Fitting an antibody to a phage tail lysozyme domain

A tyrosine, able both to pack and to hydrogen-bond, stood on a helix of the target, a phage tail lysozyme domain-containing protein. A valine and a tryptophan lay close by, with several arginines around them. The binder was an antibody Fv. Every structure and binding outcome here was predicted, and nothing was measured.

Target: MLPPYWHFEQHHIKAIVDTAYEESGFRPCVKSRDGSVGLWQWRGSRRVYLHWRANTPATTCVSAESQVRFMIDELLTRREASAFFAARDYHTARSIFVRGFEVRRADLIRRAGL

Starting design: VH: EVKLHQSGAELVNPGASVKISCKAPGYTFTDHRIEWVKQRPGHGLEWIGEIDIEDGNTNYNEKFKDKATFTADTSSNTAYMQLSSLTSDDSAVYYCAKGPHGYWGQGTTVTVSS VL: DIELTQSPSSMYASLGERVTITCKASQDVWYYVNWFQQKPGKSPKTLIYHASFLQDGVPSRFSGSGSGQDYSLIISSLEFEDMGIYYCLQHLDDDKTFGGGTKLELK

Predicted structure:
């Protein structure tokens, strides 16, 4: 699936890792009150598919390794993937990652009361 | 073949409340959620919301948040939907369904007398 | 909120014909699209989940495809029992949305 010219540079990795810090504090087993779970706080149908892809019961914390694999799979299926890998700096990569990972940005801001 | 079993038809007065049950035969391995769907003749399908039977977490379509209330009894694998302040617009068939991969109940017809 | 536009709203088709029903989302839904069949007087039945996976017990003449905002349900060779109403659903986030439905009738 990954084109030959796509690979993670340091600014890509930092964008992904910093997003996990902001979402979960790097706690792979955290569950928020809205039902979001894990490093990148999956909920709803995405949470269900996380467990399904990881072959993990809905009540069991998905391993950090499986969470990383699932995040990469999601990233690679988004149409923003080429833009993310083409980004030359941290802030551009971070913005693309967050926007694509948080598909409904306006809805997220609204639910957070901002 | 796995099916959800819903409570029987209801004939109710305007302004009253009704509570519909949905018994699931067992959880799927990766998904404990029950979805609720409304269907009026000629109006297609409308998603009302969902409840996770295991932890009680709920998510409502904004349109129905003042109309529908979800509860669950984990020990009997039963979800409930209460519809309040009934009007003629609430006359419909109500379905439960098990997750996005899932199976549907047989439907519960609610008729609000005029 | 994600809108789904399902097309056509109704159609006639002959036995053995290839049928295509489309579902267009107002934004990218990442393959979180399901397809359902509802026969008269019956509850809906899941045919396809996650855009392209065939539900257990559904005939292989049914398939799903698409990406981004555009998804399709395909019946490769129409059979008599395929008459009914077909719905798509997007379930990417917590505000799930059904398409308006497609009534499929025998010509």
């Amino acid at each position: 699936m990954l084109p030959p010219y796509w690979h993670f540079e340091q600014h890509h990795i930092k964008a992904i890792v910093d997003t996990a810090y902001e979402e979960s504090g790097f706690r792979p087993c955290v569950k928020s009150r809205d039902g979001s779970v894990g490093l990148w706080q999956w909920r709803g149908s995405r949470r269900v598919y996380l467990h399904w892809r990881a072959n993990t019961p809905a009540t069991t914390c998905v391993s950090a390794e499986s969470q990383v694999r699932f995040m990469i799979d999601e990233l690679l299926t988004r149409r923003e993937a080429s833009a993310f890998f083409a980004a030359r700096d941290y802030h551009t990569a971070r913005s693309i990652f967050v926007r694509g990972f948080e598909v409904r940005r306006a809805d997220l801001i609204r639910r957070a009361g901002l | 073949e796995v099916k959800l079993h819903q409570s029987g038809a209801e004939l109710v007065n305007p302004g009253a409340s009704v509570k519909i049950s949905c018994k699931a035969p067992g959880y799927t391995f990766t998904d404990h959620r029950i979805e609720w769907v409304k269907q009026r003749p000629g109006h297609g399908l409308e998603w009302i919301g969902e409840i996770d039977i295991e932890d009680g977490n709920t998510n409502y379509n904004e349109k129905f948040k003042d109309k529908a209330t979800f509860t669950a009894d984990t020990s009997s694998n039963t979800a409930y939907m209460q519809l309040s302040s009934l009007t003629s617009d609430d006359s419909a068939v109500y379905y439960c369904a098990k997750g996005p991969h899932g199976y549907w109940g047989q439907g519960t017809t609610v008729t609000v007398s005029s | 909120d994600i809108e789904l536009t399902q097309s056509p709203s109704s159609m006639y088709a002959s036995l053995g014909e290839r049928v295509t029903i489309t579902c267009k989302a107002s934004q990218d839904v990442w393959y979180y699209v399901n397809w359902f069949q509802q026969k008269p007087g019956k509850s809906p039945k899941t045919l396809i989940y996650h855009a392209s996976f065939l539900q257990d017990g559904v005939p292989s003449r049914f398939s799903g495809s698409g990406s981004g905002q555009d998804y399709s349900l395909i019946i490769s060779s129409l059979e008599f029992e395929d008459m009914g109403i077909y719905y798509c659903l997007q379930h990417l986030d917590d505000d799930k949305t059904f398409g308006g439905g497609t009534k499929l009738e025998l010509k």

Numbering ran sequentially along each chain, without an antibody scheme; binder residues are marked VH or VL, and unmarked residues are the target's. Each mutant was made from the best design so far, the incumbent, and its edits were kept only if it beat that design.

In the first mutant, VH Thr30→Leu with VL Tyr32→His was a large predicted loss for binding. The threonine had rested against His51 and Trp52, and the tyrosine against Ser45, Arg46 and Tyr49. No reliable pose emerged, so neither edit could be singled out.

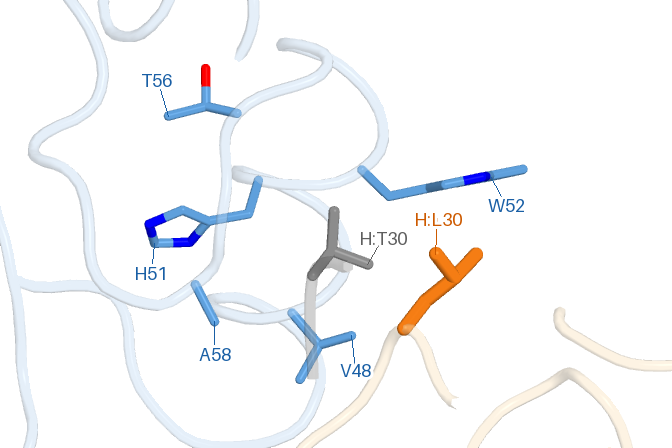
VH Thr30→Leu is overlaid on the earlier pose near target His51 and Trp52, with the old side chain gray, the new one orange and target residues blue. Each close-up shows one of several predicted models, with close polar atoms joined by dashes; the text goes by what most predictions agree on, which may be fewer bonds.

Had the binder taken on VH Arg33→Gln, VH His101→Val and VL Leu92→Thr, the expected result would have been much weaker binding. The arginine had only grazed the target, but the histidine had hydrogen-bonded to Tyr49 and the leucine had touched Arg46. Valine's side chain could not supply that bond, a possible cause, although the new pose was uncertain.

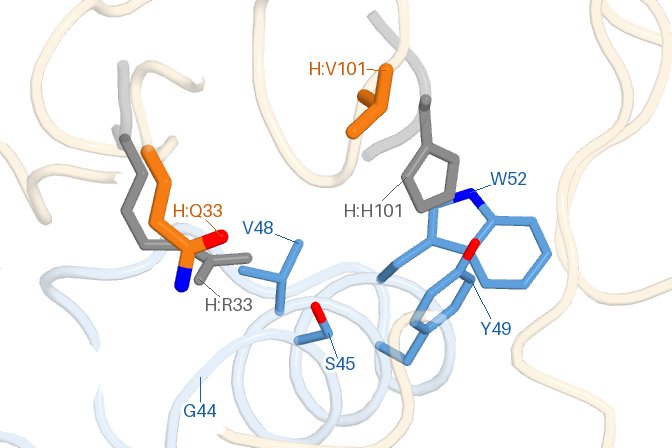
VH Arg33→Gln and VH His101→Val are shown with target Ser45, Val48 and Tyr49.

VL His50→Gly with VL Lys96→Arg pushed predicted binding sharply downward. Glycine removed a ring that had lain against Tyr49, while the lysine had hardly reached Ser45. The mutant could not be placed with confidence.

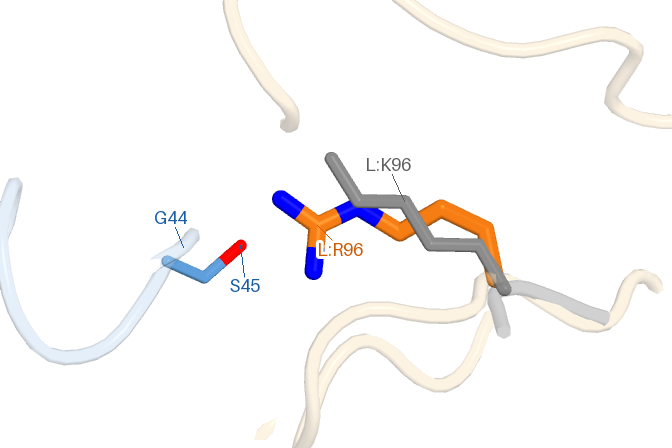
VL Lys96→Arg is overlaid on the earlier pose beside target Gly44 and Ser45.

VH Phe29→Leu, VH Asp31→Asn and VL Asp28→Leu were together a heavy loss for modelled binding. The phenylalanine had covered the target loop from Asn55 to Pro57, and the aspartates had met Val48 and Arg79 respectively. Without a dependable new pose, the cause stayed open.

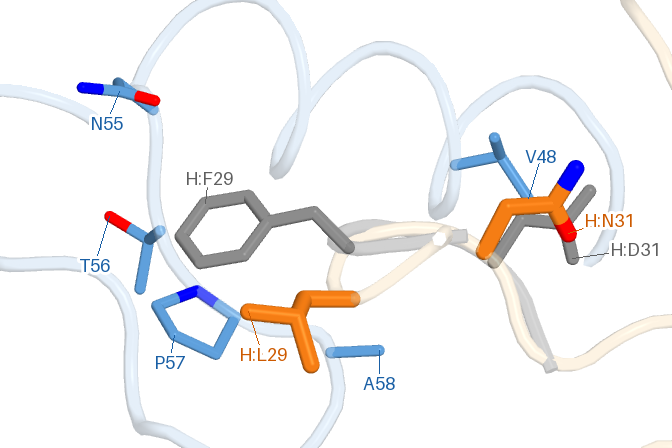
VH Phe29→Leu and VH Asp31→Asn appear with target Val48 and Asn55 through Ala58.

With VH His101→Glu and VL His91→Asp, the computed result was a loss of binding. Both histidines had contacted Tyr49, and the VL one had also hydrogen-bonded to Ser45. Two acids near one tyrosine may have repelled each other, but no trustworthy pose supported this.

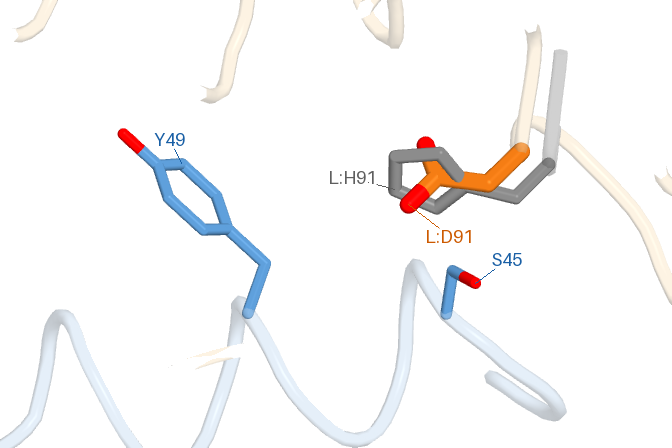
VL His91→Asp is shown beside target Ser45 and Tyr49.

VH Asp31→Ser with VL Phe53→Tyr pushed predicted binding upward. Serine kept the contact with Val48, plausibly suiting that nonpolar neighbour better than a charge had. The tyrosine reached Trp52, whereas phenylalanine had lacked a steady partner, and VH Pro100 settled against Val48. This mutant became the incumbent.

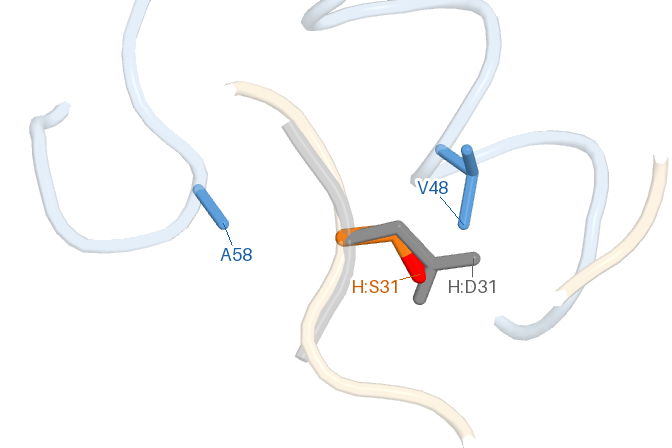
VH Asp31→Ser appears with target Val48 and Ala58.

VH Thr30→Ile, VH Arg33→Leu, VL Tyr31→Lys and VL Tyr49→Gln were a large predicted gain for binding. Isoleucine added Val48 to the threonine's contacts, and leucine packed against Gly44 and Val48, which arginine had only brushed. The lysine still touched Thr77. In the framework, VL Gln49 traded contact with Trp52 for a hydrogen bond to target Tyr49, and new bonds joined VL Asn34 to Tyr49 and VL Tyr32 to Glu74. Better nonpolar cover of Val48 was a plausible contributor, though no edit was isolated. All four were carried forward.

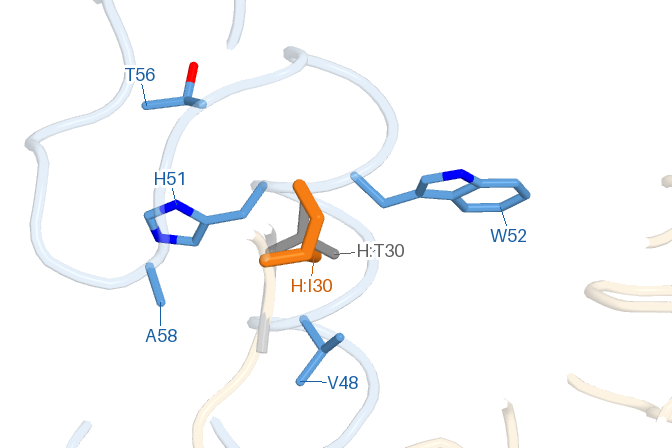
VH Thr30→Ile is shown with target Val48, His51 and Trp52.

Had the binder adopted VH Ile30→Val and VH Gly99→Asp, predicted binding would have been about unchanged. The shorter valine let go of Val48 but held His51 and Trp52, and aspartate, like glycine, scarcely met Val48. New contacts, including VH Pro100 against Trp52, may have compensated. The incumbent stayed.

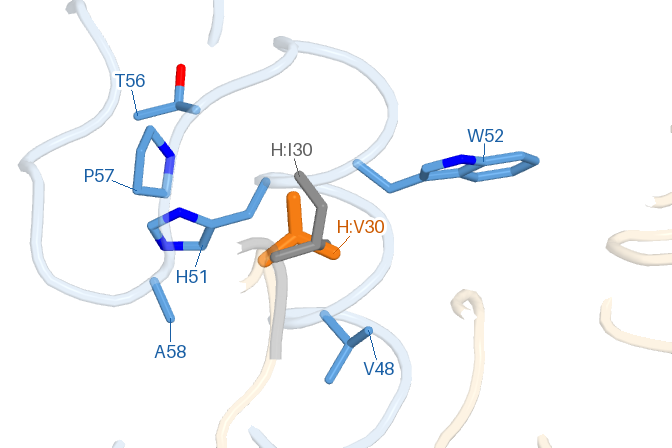
VH Ile30→Val appears near target Val48, His51 and Trp52.

VL Asp28→Trp with VL Leu92→Trp drove computed binding far downward. The first tryptophan still touched Arg79 but lost the aspartate's hydrogen bond to its backbone, and the bond from VL Gln69 to Arg79 also vanished. The second met Arg46 and Val103 in place of Arg104. Bulk was apparently a poor substitute for those polar contacts.

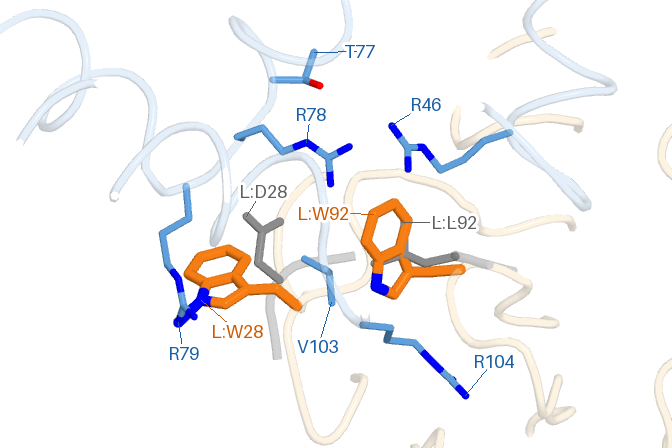
VL Asp28→Trp and VL Leu92→Trp are shown with target Arg46, Arg79, Val103 and Arg104.

VL Tyr32→Gln with VL Asp94→Gly was a severe predicted loss for binding. The tyrosine had lain against Arg46 and Tyr49 while bonding to Glu74, and the aspartate had formed a salt bridge with Arg43. Either removal might have explained why no credible pose remained.

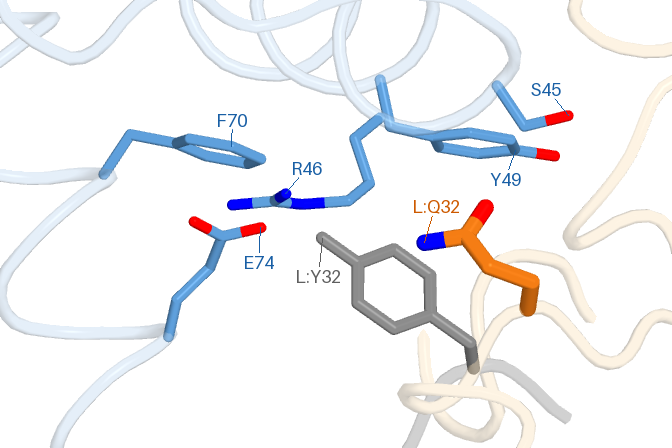
VL Tyr32→Gln appears with target Arg46, Tyr49 and Glu74.

With VH Phe29→Thr, VL Trp30→Gly, VL Gln49→Tyr and VL Gln55→Ala, the expected result was far weaker binding. Threonine preserved a backbone hydrogen bond to Ala58 but lost Pro57, and glycine gave up the tryptophan's packing against Arg78 and Gly100. The restored tyrosine exchanged the bond to target Tyr49 for contact with Trp52, while VL position 55 had no steady partner either way. Losing two aromatic side chains probably mattered.

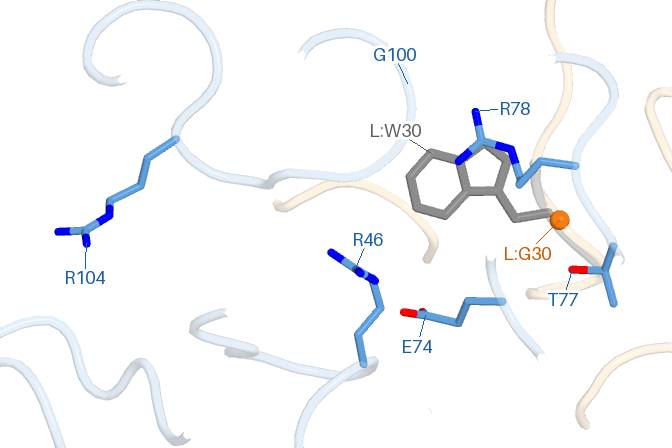
VL Trp30→Gly is shown near target Thr77, Arg78 and Gly100.

VH His32→Leu, VL Asp28→Asn and VL Trp30→Asp sent modelled binding steeply downward. Leucine gained firmer contact with Ala58, but asparagine lost the bond to the Arg79 backbone. The new aspartate bonded to that backbone and paired with Arg78, yet left Gly100 and sat near the like-charged Glu80. A salt bridge seemed unable to replace the broad ring here.

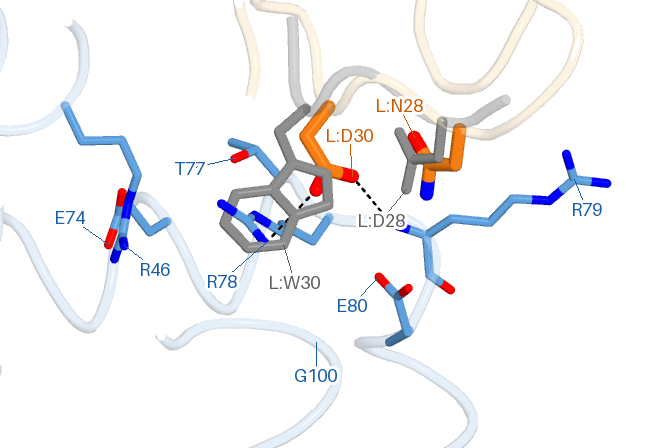
VL Trp30→Asp and VL Asp28→Asn appear with target Arg78, Arg79 and Glu80.

VH Ile30→Met with VL Asn34→Arg was a predicted loss for binding. Methionine retained only Trp52 among the isoleucine's partners, and arginine forfeited the asparagine's hydrogen bond to Tyr49. VH Leu33 also came away from Gly44 and Val48, suggesting a looser fit along the helix.

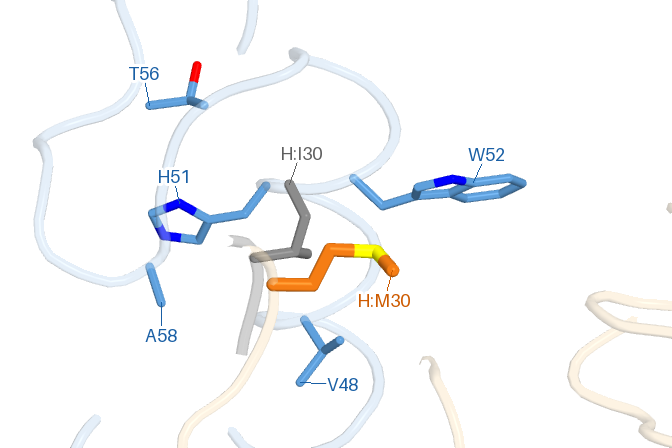
VH Ile30→Met is shown with target Val48, His51 and Trp52.

When the binder took on VH Gly99→Leu, VH Gly102→Phe and VL His91→Asp, the computed result was improved binding. Leucine lay against Ser45, Val48 and Tyr49, where glycine had offered almost nothing, while phenylalanine merely skimmed Tyr49. The aspartate hydrogen-bonded to both Ser45 and Tyr49; the incumbent's histidine had bonded only to the latter. VH Pro100 and VH His101 reached Trp52, although VL Asn34 and VL Gln49 lost their bonds to Tyr49. The same aspartate had appeared in an earlier losing mutant, so its partner edits or surroundings likely made the difference. All three edits entered the incumbent.

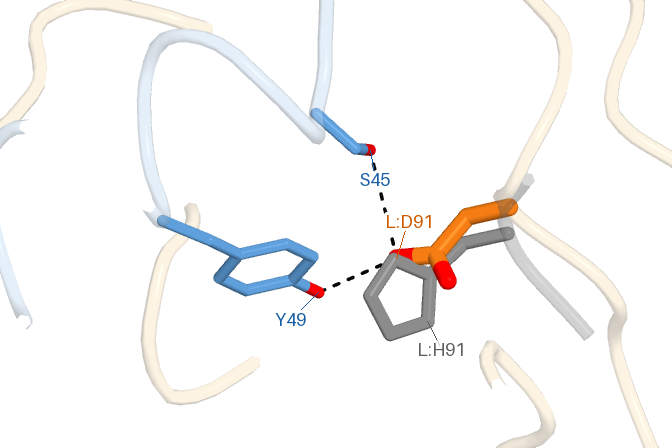
VL His91→Asp appears alongside target Ser45 and Tyr49.

VH Ile30→Met, VH Glu54→Asn and VH Asp55→Glu moved predicted binding essentially nowhere. Methionine kept Trp52 and Asn55 while swapping His51 for Thr56, asparagine drew back from Thr59, and glutamate preserved the salt bridges to Lys31 and Arg47. This tolerance hinted that methionine's earlier loss owed something to the accompanying arginine. The incumbent stood.

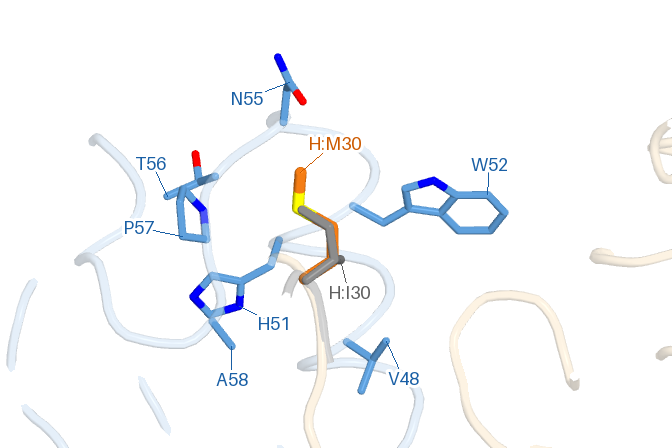
VH Ile30→Met is shown with target His51, Trp52, Asn55 and Thr56.

The best design overall thus carried VH Ile30, Ser31, Leu33, Leu99 and Phe102, together with VL Lys31, Gln49, Tyr53 and Asp91. It was predicted to bind far better than the start, through a confidently modelled interface.

Final design: VH: EVKLHQSGAELVNPGASVKISCKAPGYTFISHLIEWVKQRPGHGLEWIGEIDIEDGNTNYNEKFKDKATFTADTSSNTAYMQLSSLTSDDSAVYYCAKLPHFYWGQGTTVTVSS VL: DIELTQSPSSMYASLGERVTITCKASQDVWKYVNWFQQKPGKSPKTLIQHASYLQDGVPSRFSGSGSGQDYSLIISSLEFEDMGIYYCLQDLDDDKTFGGGTKLELK

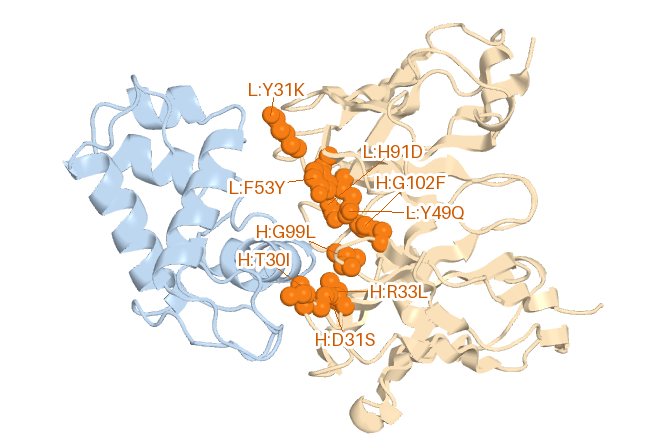
The final complex shows the target in pale blue, the binder in pale orange and the side chains changed from the start as orange spheres.

The predictions favored nonpolar cover for the helix bearing Val48, Tyr49 and Trp52, supplied by VH Ile30, Leu33, Leu99 and Pro100, with a small neutral residue at VH position 31. Valine and methionine could be tolerated at VH position 30. Ser45 and Tyr49 suited a hydrogen-bonding partner such as VL Asp91. Aromatic rings were favored at VH Phe29, VL Trp30 and VL Tyr32. Around them, acids answered the target's basic residues: VH Asp52 and VH Asp55 at Arg47, the latter also at Lys31, VL Asp93 at Arg104 and VL Asp94 at Arg43.

Because edits always came in groups, these preferences remained inferences. The predictions argued against shrinking those aromatics, giving up the bond from VL Asp28 to the Arg79 backbone, or placing arginine at VL position 34, beside the target's Tyr49.